A nanobody against ribosomal protein uL24

The target was uL24, a protein of the large ribosomal subunit, from a Planctomycetaceae bacterium. Its site comprised strands and loops, with a patch of methionine, leucine and proline among charged side chains and exposed backbone.

Target sequence: MAIRIKVGDMVKVLAGDDREEGRVTSINHATRMVVVEGMNKVKKSVRRSQKNPRGGKLDKEMPLPISRVQFLCPSCGKGTRLGARVNADKSKVRHCKKCKWEEEISPARSN

Starting nanobody: QVQLVESGGGLVQAGGSLRLSCAASGFTGVDRLEAWYRQAPGKEREWVAAIFSIGDWERYADSVKGRFTISRDNAKNTVYLQMNSLKPEDTAVYYCNVMPLRGRADDDQYWGQGTQVTVSA

A model of the two together, with the target as the first chain:
């Protein structure tokens, strides 16, 4: 099943009773895992490298299964599943399943 | 109590710019979705842009991308819509909308009175 959430989207993490809204920072399509800013943090000892020149202990946002997140619709304000549609002109949209919001995800093709 | 007051509307020539403001009160410490909608005469109200109060995540309707910018000033509890390269089809009443992200049911949202934007050819 295609992943309809994109990097940069605001999502709600389905994690019980806590407020868990955050922005998707990465998606692994093969493992169906996402990283959400500010969520699922652990402390890891990190060695010095070009990526981490200081080293030491850093908070590390760990991946979550995509099944544990919902897209946060910017129109209705709710966590939702996304639908997808291919229009007659071959443009593709993703849409909120709870309201009329939609967004083009690839442009029309002229054939 | 919760109040939303829009301002900044007016008459402008095509290609011009306006900045709309929505001053909010009554939302202290509440994570929320803040949005602009617009409604032209005889049309359904349409979503224009939104910003989450807890992040720099903004989204725009395809018809306004690249021309409109939504932003907020946390200190003033105010949301702005900078509208550039205005077109006659942008003519509408613009409404500020706020939805708390936690707690309540679908009807737990707030609207301003609206501000008229008119873009002449």

Every structure and binding outcome here was computed, not measured. Numbering runs sequentially along each chain and follows no antibody scheme. Each variant was built on the best design so far, the incumbent.

The first variant, L to F at position 101 in CDR3, was predicted to perform worse against the target than the starting design. The leucine had only grazed target E21, L72 and G77. With phenylalanine the complex could not be placed reliably, so no contacts explained the loss.

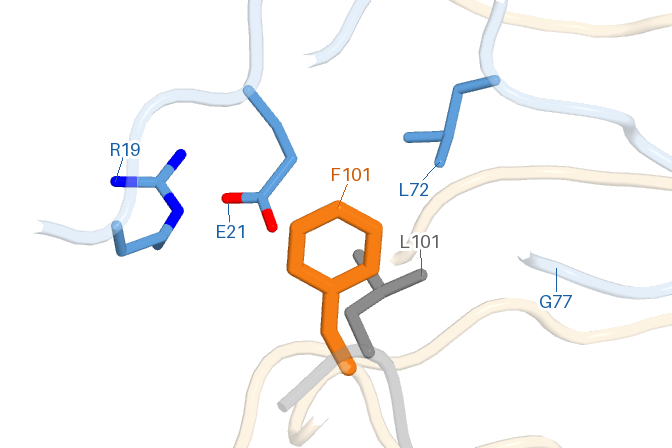
L to F at position 101, overlaid on the earlier pose near target R19, E21, L72 and G77, with the old side chain gray, the new one orange and target residues blue. These views use one predicted model apiece and draw its polar contacts as dashes; the text follows the consensus of the predictions, so the two can differ.

The M to K variant at position 99 in CDR3 was expected to bind far more tightly than the incumbent. Lysine kept methionine's packing against target C76 and added a hydrogen bond to the backbone of target S75. Its aliphatic stem apparently did the old job while its amine supplied a donor that methionine lacks. K99 was carried forward.

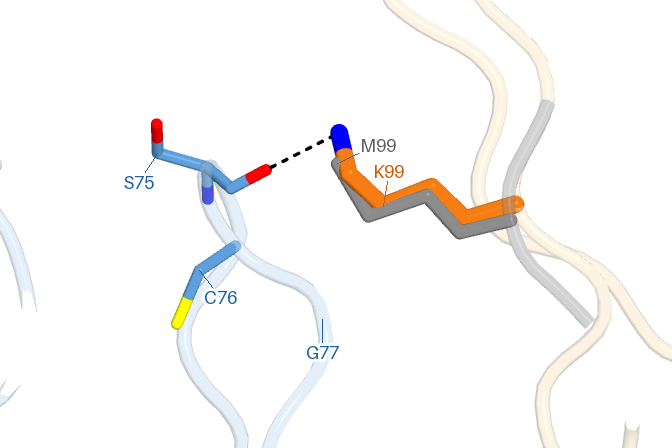
M to K at position 99, beside target S75, C76 and G77.

By the model's reckoning, L to P at position 101 made a weaker binder than the incumbent. Leucine had by now settled against target E21, which proline only brushed. The neighboring binder R102 also lost its bonds to target R19 and E21, perhaps because proline constrained the loop.

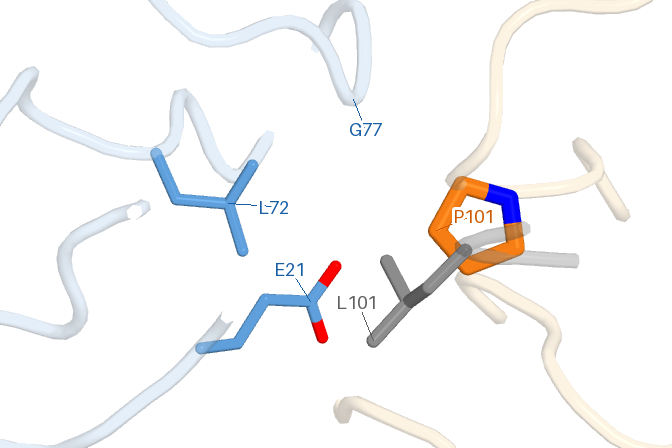
L to P at position 101, beside target E21, L72 and G77.

In terms of predicted binding, D to R at position 31 in CDR1 made the nanobody superior to the incumbent. Aspartate had held no steady contact, whereas arginine formed a salt bridge with target E21 and a hydrogen bond to its backbone. Matching that acid with a positive charge seemingly outweighed the loss of binder R102's bonds to target R19 and E21. R31 was kept.

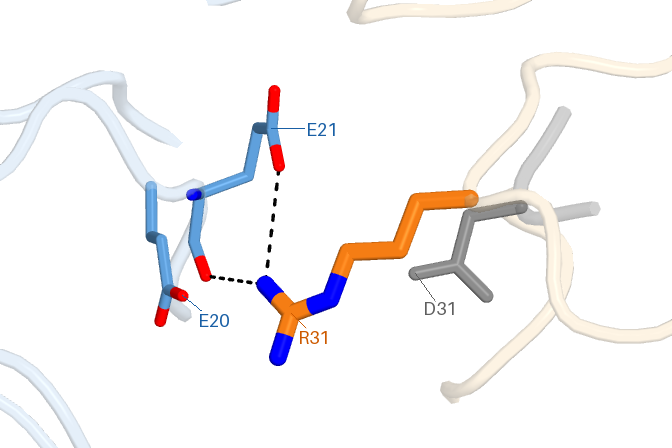
D to R at position 31, beside target E20 and E21.

With D to E at position 56 in CDR2, computed binding stayed about the same. Aspartate's salt bridge with target R23 disappeared and the longer glutamate found no lasting partner, suggesting that the bridge contributed little. D56 stayed.

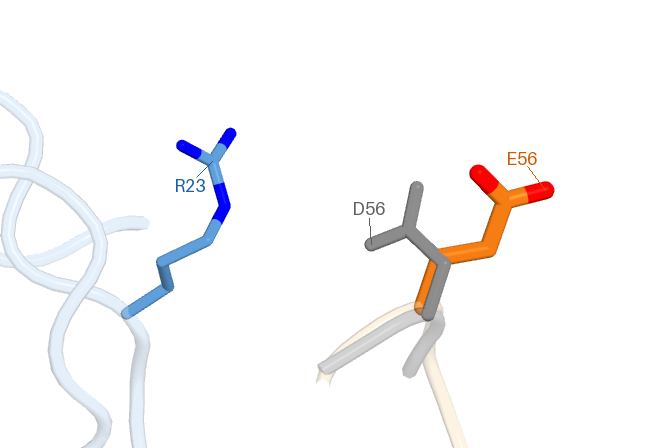
D to E at position 56, beside target R23.

Against the target, the L to R variant at position 33 in CDR1 was predicted to perform worse than the incumbent. Leucine had rested on target P74. Arginine kept that contact, reached G77 and hydrogen-bonded to the backbone of P74 and S75. However, binder Y37, E44 and R59 lost bonds to target S75, K100 and D9, respectively, so accommodating it probably cost more than it gained.

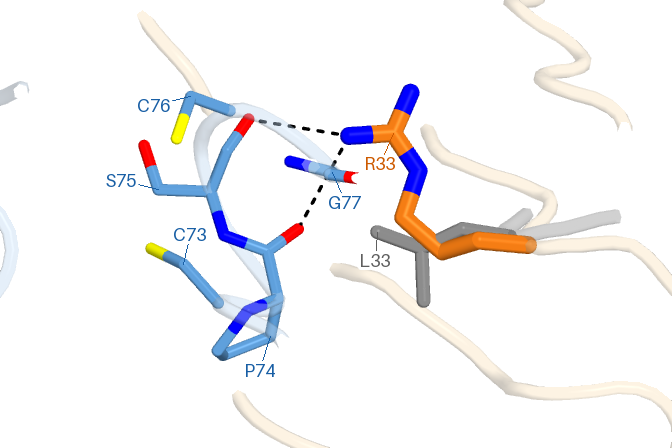
L to R at position 33, beside target P74, S75 and G77.

L to F at position 101, now alongside R31 and K99, was expected to bind less tightly than the incumbent. The ring added target L72 to leucine's contact with E21, and some packing appeared elsewhere, but binder K65 lost its salt bridge with target E103. The extra bulk may have shifted the binder unfavorably.

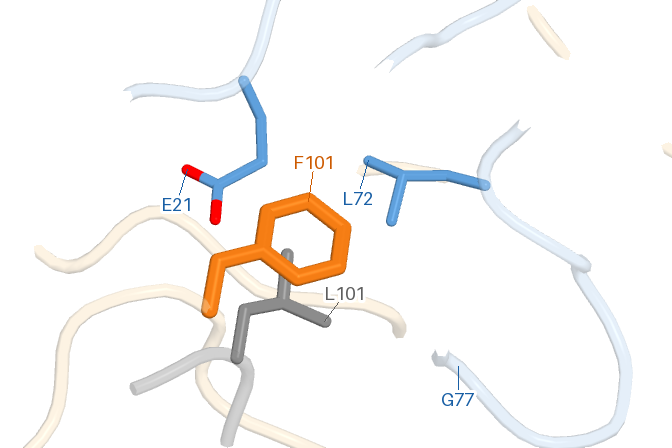
L to F at position 101, beside target E21, L72 and G77.

Pairing R to K at position 31 with L to Y at position 101 gave, by the model's reckoning, a weaker binder than the incumbent. Lysine retained the salt bridge with target E21 but lost the backbone hydrogen bond, while tyrosine spread beyond E21 onto target K12 and L72. Either replacement could have been responsible.

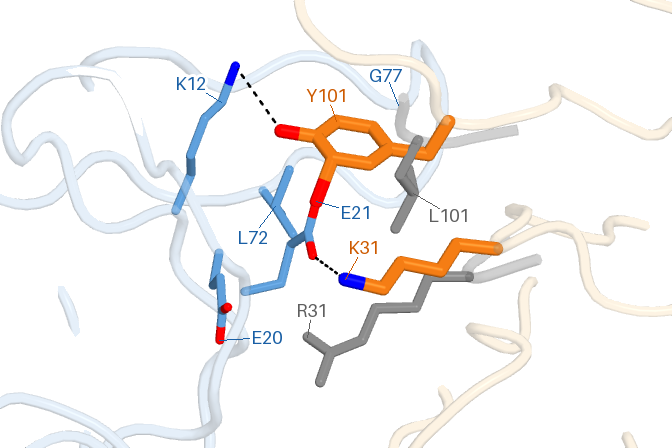
R to K at position 31 and L to Y at position 101, beside target K12, E21 and L72.

For predicted binding, F to L at position 52 with S to V at position 53, both in CDR2, made the nanobody superior to the incumbent. Leucine lay against target M10 and L72 as phenylalanine had, and position 53 made no steady contact before or after. Elsewhere, binder R31 gained a salt bridge with target D18, and the backbone of binder G55 bonded to target R23. Binder R59 gained a bond to the target G8 backbone and escaped the like charge of target R94, though it gave up its bridge to E103. The pair may have let the loops seat better, and both were carried forward.

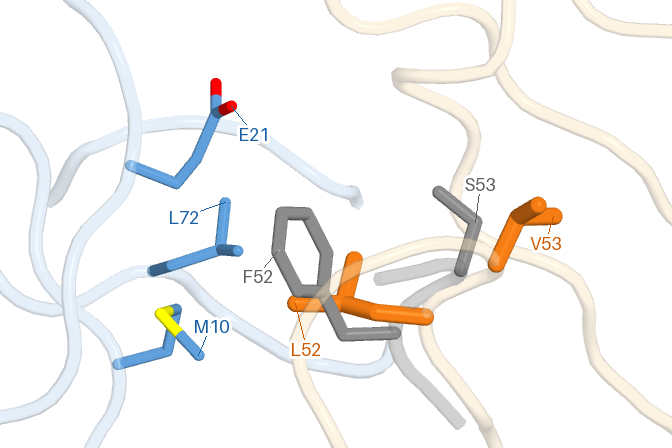
F to L at position 52 and S to V at position 53, near target M10, E21 and L72.

With L to S at position 52, computed binding went down from the new incumbent's level. Small, polar serine left target L72 and scarcely reached M10, and the binder lost bonds to target D18 and R23. This patch appeared to need a hydrophobic partner.

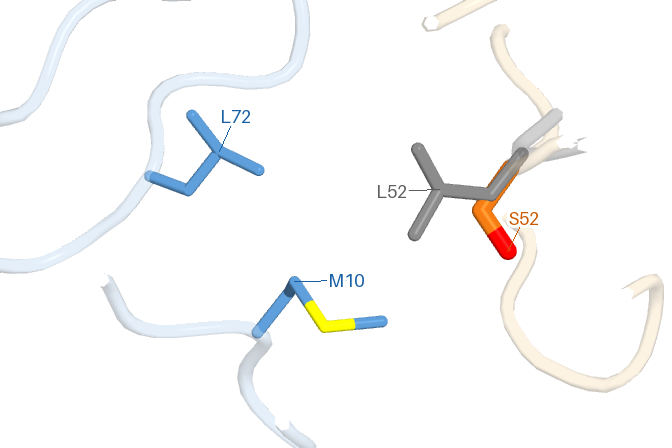
L to S at position 52, beside target M10 and L72.

The L to D variant at position 33 was predicted to perform far worse against the target than the incumbent. No dependable bound structure emerged. Plausibly, exchanging leucine's packing on target P74 for a partly buried charge was too costly.

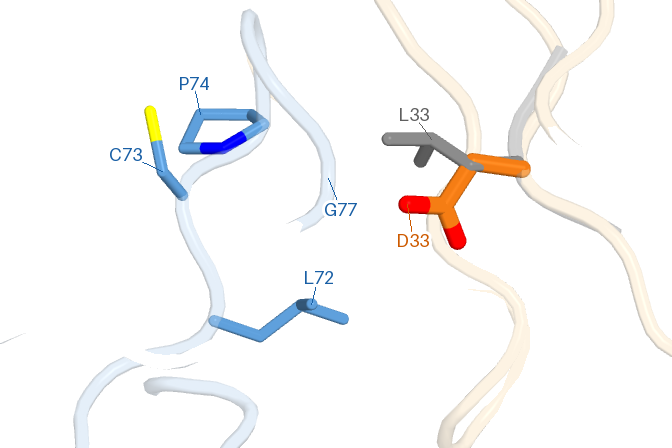
L to D at position 33, overlaid on the earlier pose near target L72, C73, P74 and G77.

The L to F variant at position 52, which retained V53, was expected to bind less tightly than the incumbent. Phenylalanine touched target P74 as well as M10 and L72, but binder R31 lost target D18, and binder R59 traded its bond to target G8 for its old place near R94 and E103. This isolated a benefit of leucine, probably one of fit.

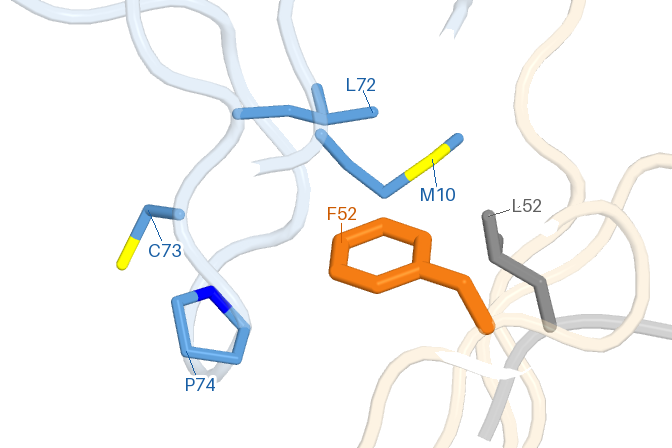
L to F at position 52, beside target M10, L72 and P74.

The model rated L to Y at position 33 a far weaker binder than the incumbent. Tyrosine kept target P74, added C73 and G77, and hydrogen-bonded to the L72 backbone. Yet binder R31 and G55 lost their bonds to target D18 and R23. As with arginine, a larger residue here seemed to gain local contacts at the expense of others.

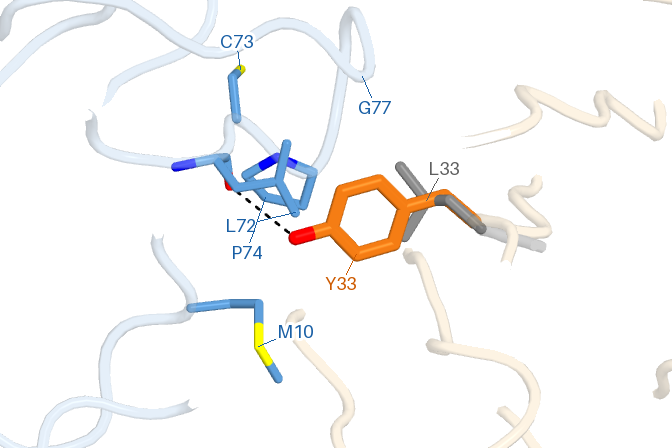
L to Y at position 33, beside target L72, C73, P74 and G77.

In terms of predicted binding, A to F at position 50 with R to Y at position 59, both in CDR2, left the nanobody far inferior to the incumbent. Both original residues had leaned on target P74, and arginine had also bonded to target G8 and D9. The variant had no trustworthy pose, so crowding at position 50 and the lost charge at 59 both remained possible causes.

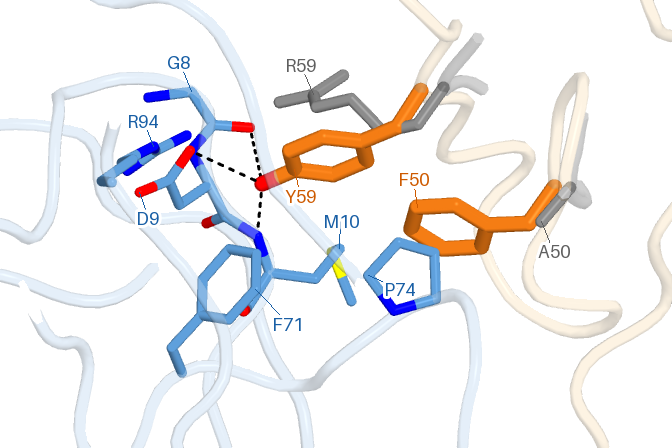
A to F at position 50 and R to Y at position 59, near target G8, D9 and P74.

With W to H at position 57 in CDR2, computed binding fell far below the incumbent's. Tryptophan had covered target M10 and P74 while hydrogen-bonding to the G8 backbone. The smaller histidine presumably could not do both, although there was no convincing complex to inspect.

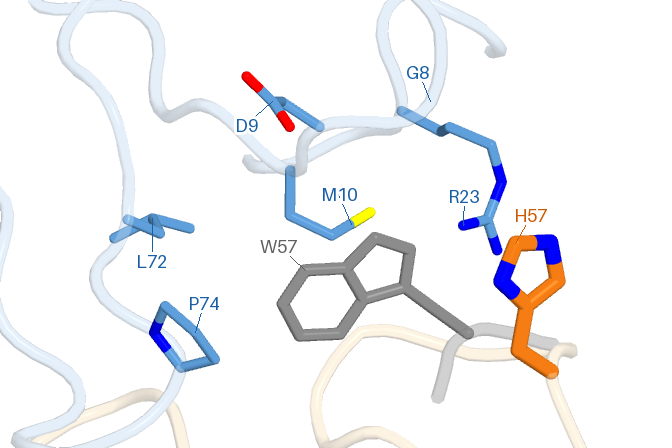
W to H at position 57, near target G8, M10 and P74.

L to F at position 101, now with L52 and V53 present, was predicted to perform worse than the incumbent. Both side chains packed against target E21, L72 and G77, so the ring found no new partner. Meanwhile binder R31 lost target D18 and binder R59 lost its bond to target G8, again suggesting a shift in seating.

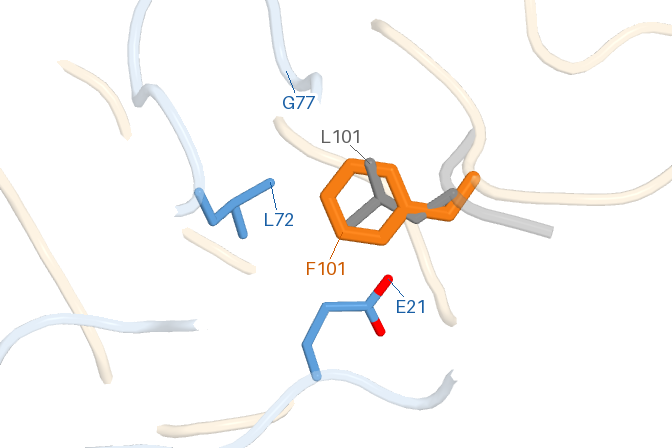
L to F at position 101, beside target E21, L72 and G77.

The best design overall carried D to R at position 31, F to L at 52, S to V at 53 and M to K at 99. It was predicted to bind far better than the start, with a confidently modelled interface.

Final sequence: QVQLVESGGGLVQAGGSLRLSCAASGFTGVRRLEAWYRQAPGKEREWVAAILVIGDWERYADSVKGRFTISRDNAKNTVYLQMNSLKPEDTAVYYCNVKPLRGRADDDQYWGQGTQVTVSA

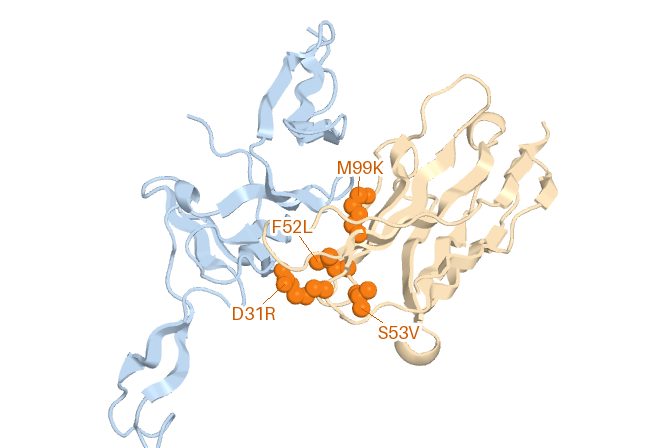
The whole final complex, with the target pale blue, the binder pale orange and side chains that differ from the start as orange spheres.

The predictions favored a closely fitted hydrophobic center on target M10, L72 and P74, supplied by binder L33, W47, A50, L52 and W57, with L101 alongside. Around it they favored arginine at 31 for target D18 and E21, and lysine at 99 for the target S75 backbone. Binder R59 held target G8 and D9, although it was never varied alone, and framework Y37, E44 and K65 added polar contacts that went untested. Position 56 accepted either acid. The things to avoid were charge or an aromatic ring at 33, serine or phenylalanine at 52, proline or phenylalanine at 101, histidine at 57, and the aromatic pair at 50 and 59. At 33, 52 and 101 the predictions preferred leucine, even when a larger side chain touched more of the target.